# Side-chain edits in a minibinder against a Roadblock/LC7 domain protein

The site on this Roadblock/LC7 domain-containing protein from Actinomycetes poses a mixed chemical problem. A binder must cover a helical surface rich in alanine, leucine and valine while accommodating neighboring polar groups and a loop that carries both aspartate and methionine. All structures and binding effects described here are computed, and none has been measured experimentally.

Target sequence: MREAVLAELRKLRGEVVGVTDAAVASVDGMLVAADTDEVRPDVLAALAAAALGLGRSTGEEVGMGELREVVTRCQRGHIVVYAVRKKGLLVVLGDEGLDIGNLHLQSRPAVERLGDILAAG

Starting 70-residue binder: VKIELKFKNVSPSIQEDVRNIARGGLKYIEQNGLDADQARKEAPQYRALRALASTIKSMGGSLEVIVEDN

Predicted structure:
């Protein structure tokens, strides 16, 4: 399970220009696997889970249905947290050159495969 | 180690999100054999709970996170 998740992270990082780091965690903030360089993946996982939870609660409050992702745009890059089924998440870090639209396009099948991997595990 | 959560003026949905993170924190603490002092310094979920507490405060509510040895 962990190795299959890591393979998906490496594939996504290789397919999408501008992705610098990626990790998968459960919504309780526990890290599953990470492909990261200069970040602490366990801290990233916990903070991503918090961000996802707030996004999910906001969407529910305003009646917009199920959360797909939370996008945080920073001075020097992007942080994107995707919901992976009910209990998982994928967090992706990208530099300023990251094309968010392309990331969403490439991430859809990755999120689906990750959902299958986490359910099997 | 135990984690206690005290809420004021927090929606049930946000409370459940906070409880999920706290449960993850307890798993992390158990897996790494941390005591309460170490948990507050080392458990990533505690840092996430502190960030949520700050956000909740900005919204007019409160969240107090208490980490204690058994």
């Amino acid at each position: 399970m962990r190795e299959a998740v890591l393979a998906e992270l490496r594939k996504l990082r290789g397919e999408v220009v501008g992705v610098t780091d990626a990790a998968v965690a459960s919504v309780d903030g526990m890290l599953v696997a990470a492909d990261t360089d200069e970040v602490r993946p366990d801290v990233l996982a916990a903070l991503a889970a918090a961000a996802l939870g707030l996004g999910r609660s906001t969407g529910e409050e305003v009646g917009m249905g199920e959360l797909r992702e939370v996008v945080t745009r920073c001075q020097r890059g992007h942080i994107v947290v995707y919901a992976v089924r009910k209990k998982g998440l994928l967090v992706v870090l990208g530099d300023e050159g990251l094309d968010i639209g392309n990331l969403h396009l490439q991430s859809r099948p990755a999120v689906e495969r990750l959902g299958d991997i986490l359910a099997a595990g | 180690v135990k984690i206690e959560l005290k809420f004021k003026n927090v929606s049930p949905s946000i409370q459940e999100d906070v409880r999920n993170i706290a449960r993850g924190g307890l798993k992390y603490i158990e897996q790494n054999g941390l005591d309460a002092d170490q948990a507050r310094k080392e458990a990533p979920q505690y840092r996430a709970l502190r960030a949520l507490a700050s956000t909740i405060k900005s919204m007019g509510g409160s969240l107090e996170v208490i980490v204690e040895d058994n």

The helical surface runs from target Asp42 to Glu60, and the loop from target Val27 to Met30. Each mutant is compared with the parent sequence, the best design up to that point. All edits are in the binder.

## S13Y/D17Y/A48E

In binder helix 1, Ser13 hydrogen-bonds to target Ser57 and Glu60, and Asp17 rests on target Gly53 while bonding to Ser57. Binder Ala48, in helix 3, lies against target Ala46 and Leu47. With two tyrosines and a glutamate in their place, predicted affinity falls sharply. No reliable binding mode emerges. Aromatic crowding or a charge against nonpolar residues could be responsible.

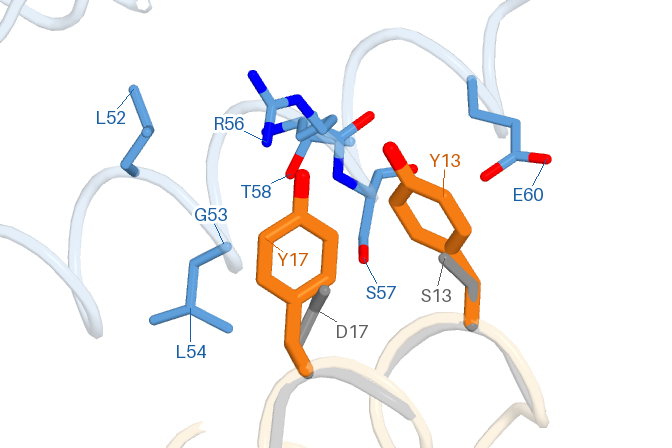
D17Y and S13Y laid onto the parent pose near target Gly53, Ser57 and Glu60, with old side chains gray, new ones orange and target residues blue. The close-ups each come from a single predicted structure, whose polar contacts are dashed; a bond that most other predictions lack is treated as absent in the text.

## Q45V

Valine replaces helix 3 Gln45, which hydrogen-bonds to the backbone of target Gly29. The mutant comes out far behind in the prediction and cannot be placed with confidence. A valine side chain cannot make this bond, which suggests that the link to the loop helps position the binder.

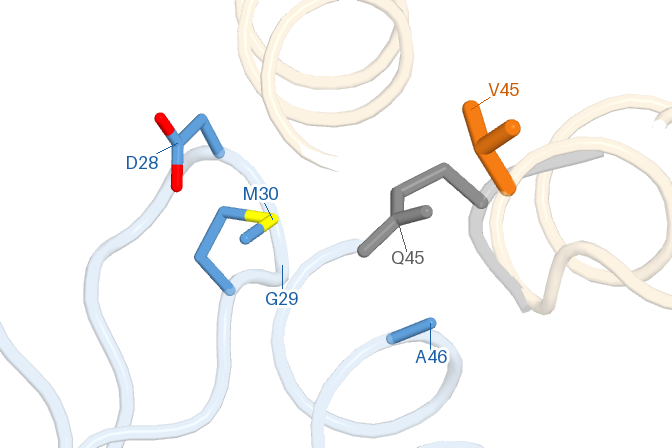
Q45V superimposed on the parent pose beside target Asp28, Gly29 and Met30.

## R47E/S54D

Two helix 3 residues become acidic. Binder Arg47 lies against target Val43, close to the like charge of target Arg40, whereas Ser54 has no persistent contact. The pair is predicted to strengthen binding and enters the parent sequence. Binder Glu47 only grazes target Arg40 and Val43, and Asp54 has no steady partner. Relief of repulsion is a plausible reason, although the edits are not separated.

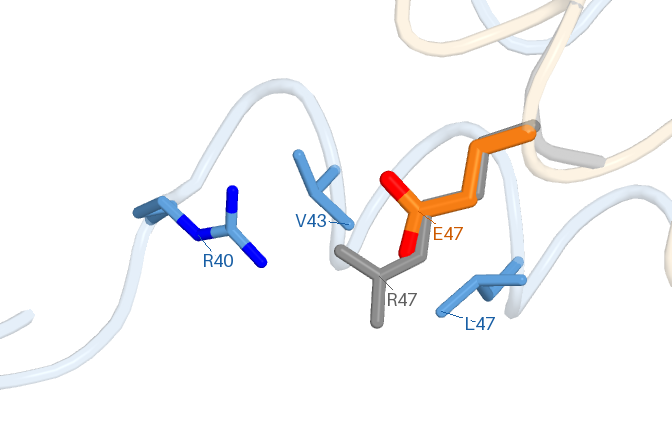
R47E with target Arg40, Val43 and Leu47.

## Q31S

Helix 1 Gln31, in marginal contact with target Met30, is shortened to serine. Predicted affinity is lower. Binder Ser31 makes no lasting contact, so even light coverage of the methionine may be useful, or serine may support the helix less well.

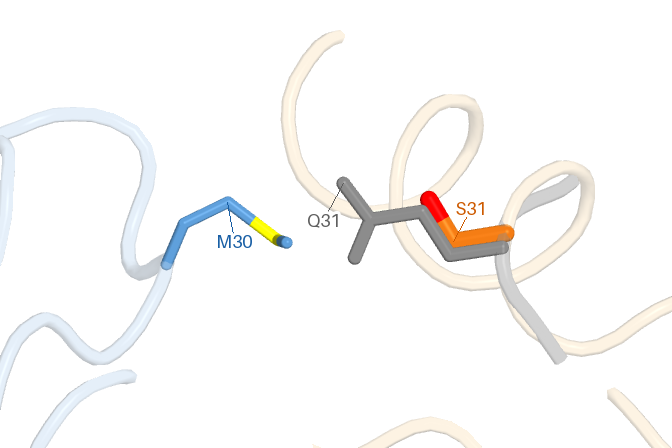
Q31S near target Met30.

## T55E

Glutamate replaces helix 3 Thr55, which rests on target Leu54. The calculation favors this edit, and it is carried forward. Binder Glu55 meets the same leucine, so the contacts alone do not explain the gain. Its methylene groups may preserve the packing while its unbranched stem suits a helix better.

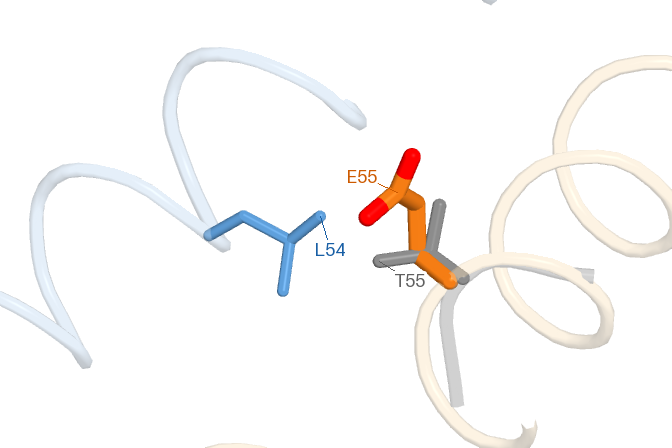
T55E beside target Leu54.

## E55V

The new binder Glu55, lying against target Leu54, is changed to valine. Predicted affinity falls, and glutamate stays. Valine still contacts the leucine, so greater hydrophobicity is not enough. Both threonine and valine branch at the beta carbon, which supports the idea that this helical position prefers an unbranched stem, though charge may also matter.

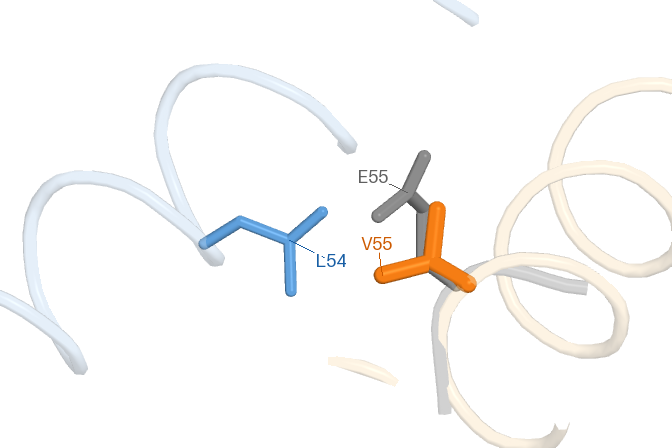
E55V beside target Leu54.

## A51S/L52F

In binder helix 3, Ala51 brushes target Leu47, and Leu52 sits against target Ala50 and Leu54. Changing them to serine and phenylalanine is predicted to weaken binding greatly. Both keep the same partners, leaving the loss unexplained by contacts. The rigid ring may fit poorly, or the hydroxyl may be costly beside a leucine.

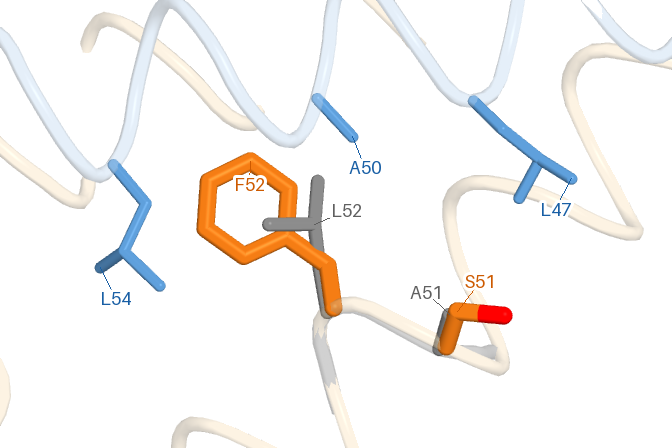
L52F and A51S with target Leu47, Ala50 and Leu54.

## S13Q/Q31Y/P44L

These edits enlarge binder Ser13, bonded to target Ser57 and Glu60; binder Gln31, at the edge of target Met30; and helix 3 Pro44, set against target Asp42 and Val43. The calculation strongly disfavors the mutant and finds no dependable pose. Glutamine may be too long for the serine's bonds, and leucine may disturb the start of helix 3.

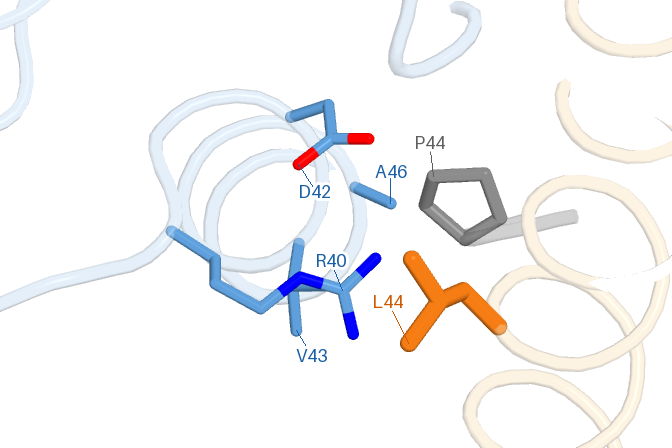
P44L placed on the parent pose near target Asp42 and Val43.

## N20D

Aspartate replaces helix 1 Asn20, which contacts target Val27 and Asp28 and hydrogen-bonds to the Val27 backbone. Predicted affinity is essentially unchanged, and the parent sequence is retained. Binder Asp20 loses the bond and only skims both residues, implying that these contacts contribute little overall.

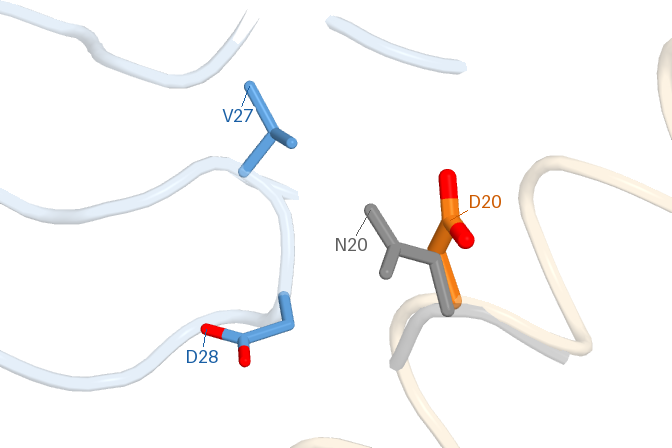
N20D next to target Val27 and Asp28.

## S13D/G24F/Q31P

All three edits fall in binder helix 1. Ser13 bonds to target Ser57 and Glu60, Gly24 lightly contacts target Asp28 and Met30, and Gln31 grazes that same methionine. Predicted affinity is much lower, with no well-defined complex. Possible causes include an acid facing target Glu60, a ring crowding the loop and a proline disrupting the helix.

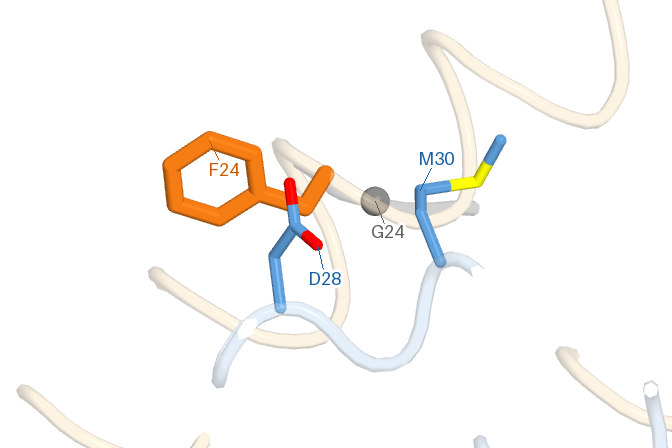
G24F overlaid on the parent pose with target Asp28 and Met30.

## S13A/L52I

Binder Ser13 loses the hydroxyl that bonds to target Ser57 and Glu60, while binder Leu52, against target Ala50 and Leu54, becomes isoleucine. In the prediction, this mutant comes out far behind. Binder Ala13 makes only glancing contacts, and Ile52 keeps target Ala50 but loses Leu54. Either the missing bonds or the reduced packing could account for the result.

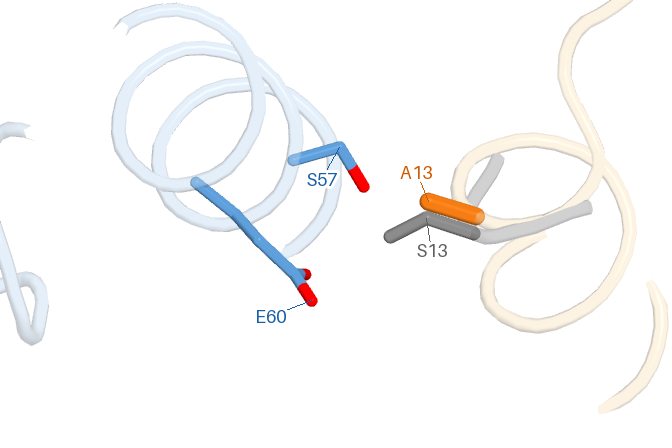
S13A facing target Ser57 and Glu60.

## D17E/A48I/L52M

Binder Asp17 contacts target Gly53 and Ser57, while binder Ala48 and Leu52 cover the nonpolar stretch from target Ala46 to Leu54. Replacing them with glutamate, isoleucine and methionine makes predicted affinity fall steeply. The binding geometry becomes uncertain. Each edit preserves its residue's acidic or nonpolar character, so size and shape are the likelier problem.

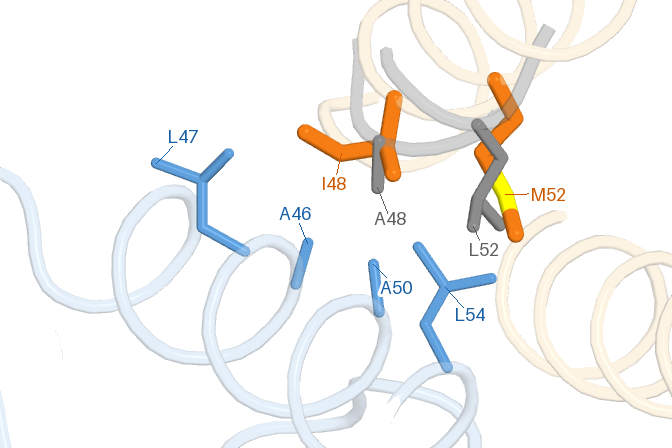
A48I and L52M with target Ala46, Leu47, Ala50 and Leu54.

## I14F/Y28F

Phenylalanine replaces two helix 1 residues: Ile14, which just reaches target Ser57, and Tyr28, which lies on target Met30. The calculation disfavors the pair. Binder Phe14 now contacts target Gly53, Leu54 and Ser57, but Phe28 only brushes target Met30 and Asp42. Binder Ser13 and Asp17 lose their hydrogen bonds to target Ser57, and binder Ile21 trades target Asp28 for Ala50. The added packing appears not to repay the interactions lost.

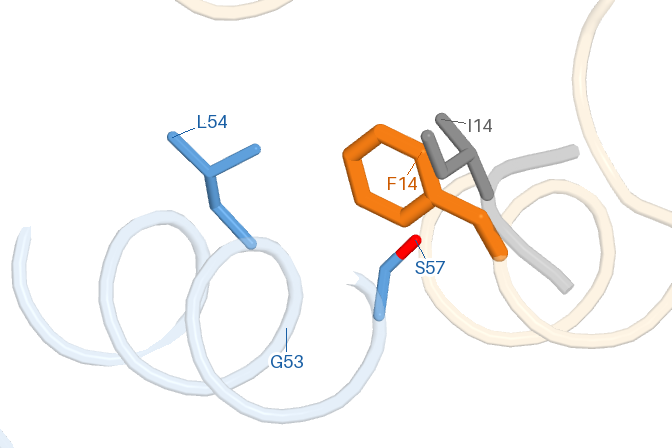
I14F with target Gly53, Leu54 and Ser57.

## Q31M/P44N

Binder Gln31, marginally touching target Met30, becomes methionine, and binder Pro44, against target Asp42 and Val43, becomes asparagine. Together they are predicted to weaken binding severely, and no trustworthy pose results. Both mutants lacking Pro44 fare badly, suggesting a role for its compact ring, but both also alter Gln31.

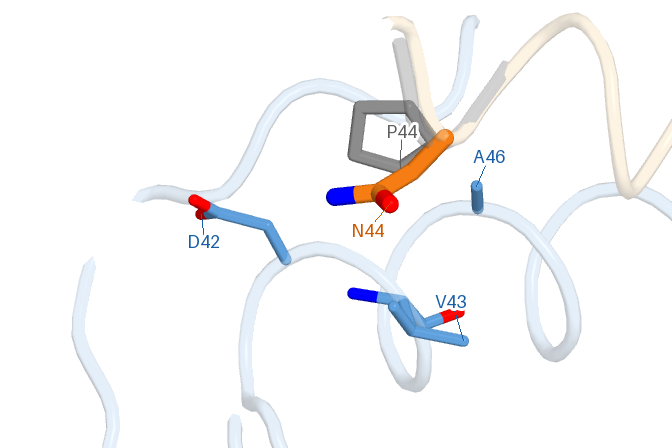
P44N near target Asp42, Val43 and Ala46.

## E42R

This edit reverses the charge of helix 2 Glu42, which has no regular contact with the target. The mutant comes out about level in the prediction and is not adopted. Binder Arg42 also lacks a steady partner, probably explaining the indifference to charge.

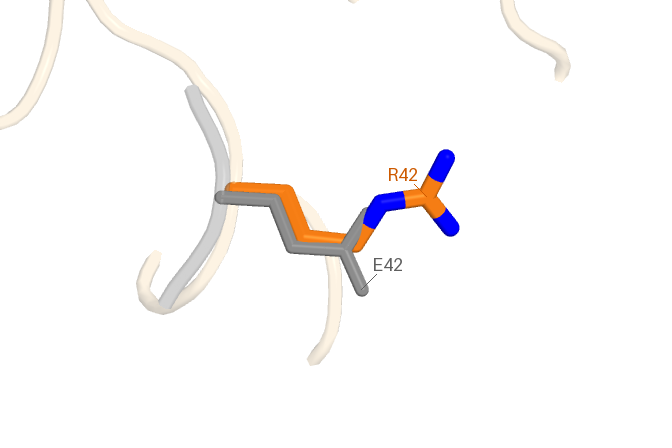
E42R, with no target residue near enough to be drawn.

## N20D/E42D/L52K

Binder Asn20 contacts target Val27 and Asp28, binder Glu42 lies outside the interface, and binder Leu52 covers target Ala50 and Leu54. With two aspartates and a lysine installed, predicted affinity is far lower and the pose is unresolved. N20D alone is neutral and position 42 tolerates arginine, so suspicion falls on L52K, which would put a charge on a nonpolar patch.

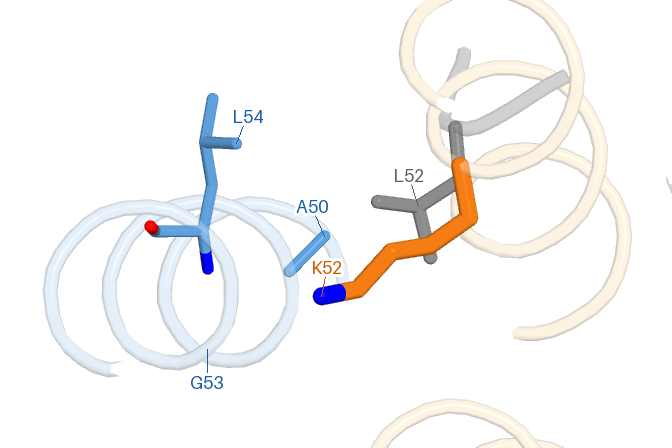
L52K with target Ala50, Gly53 and Leu54.

## D17H/G24F/A48W

Aromatic rings replace binder Asp17 at target Gly53 and Ser57, binder Gly24 near target Asp28 and Met30, and binder Ala48 against target Ala46. The mutant is heavily disfavored by the calculation, which yields no convincing arrangement of the chains. The rings probably prevent close approach, although no single one can be blamed.

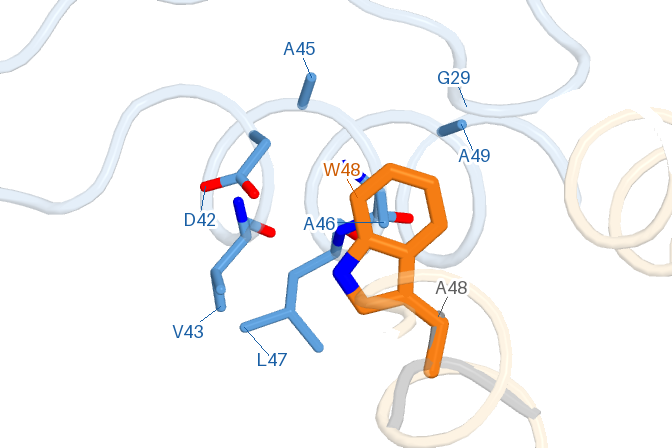
A48W laid onto the parent pose among target Gly29, Val43, Ala46 and Leu47.

## D17Q/E42D/E47Q

Binder Asp17 rests on target Gly53 and bonds to Ser57, binder Glu42 has no steady partner, and binder Glu47 grazes target Val43. With the three edits, predicted affinity rises, and the mutant becomes the parent sequence. Binder Gln17 keeps the Gly53 contact but loses the bond, while binder Ser13 gains a backbone hydrogen bond to target Ser57. Binder Gln47 lightly touches target Val43 and Leu47, and binder Asp42 stays out of the interface. The new bond or the removal of two charges near the interface may help, but no edit is isolated.

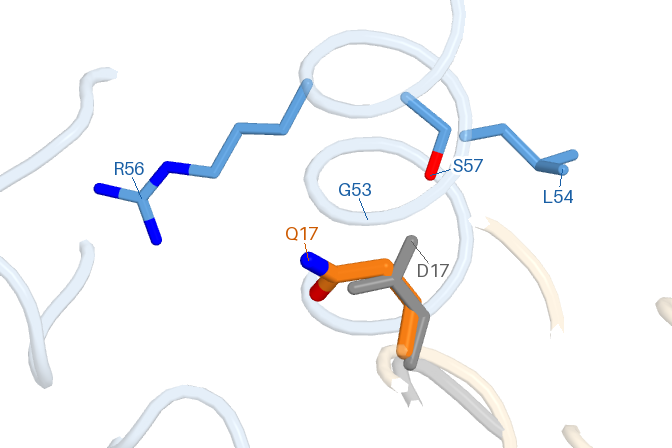
D17Q with target Gly53, Leu54, Arg56 and Ser57.

## The resulting design

The best design overall carries D17Q/E42D/R47Q/S54D/T55E relative to the start, and it comes out far ahead of that design in the prediction, with a confidently modelled interface.

Final sequence: VKIELKFKNVSPSIQEQVRNIARGGLKYIEQNGLDADQARKDAPQYQALRALADEIKSMGGSLEVIVEDN

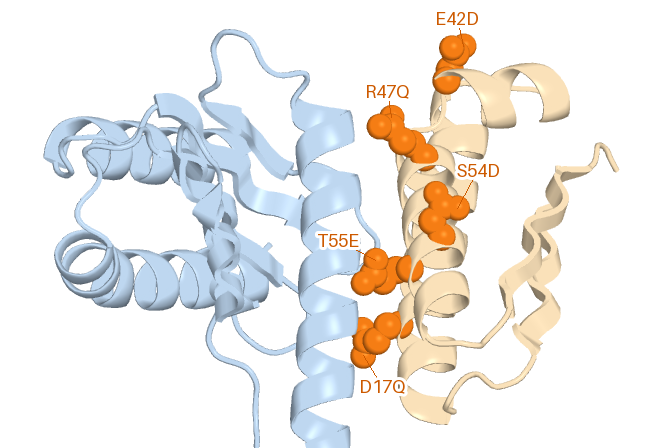
The final complex, with the target pale blue, the binder pale orange and side chains that differ from the start shown as orange spheres.

## What the predictions favor at this site

The predictions favor a close nonpolar fit along binder helix 3: Pro44 on target Asp42 and Val43, a small Ala48 on target Ala46, and Leu52 across target Ala50 and Leu54. Every mutant altering these positions loses much predicted affinity, though always alongside other edits. Single edits give firmer support to binder Gln45, which bonds to the target Gly29 backbone, and to glutamate over beta-branched residues at binder position 55.

In helix 1, the favored design keeps the small hydroxyl side chain of Ser13 at target Ser57 and Glu60, and places Gln17 on target Gly53. Binder Ile21 contacts target Asp28 and Ala49, binder Lys27 forms a salt bridge with target Asp28, and binder Lys27 and Tyr28 cover target Met30. Ile21 and Lys27 are never edited, so their importance is untested. Binder position 31 does better with glutamine than with serine, whereas positions 20 and 42 tolerate the single edits tried.

The calculations argue for avoiding positive charge at binder position 47 near target Arg40, charged or bulkier residues at positions 48 and 52, and aromatic rings at positions 13, 14, 17 and 24. These cautions are inferences from combined edits.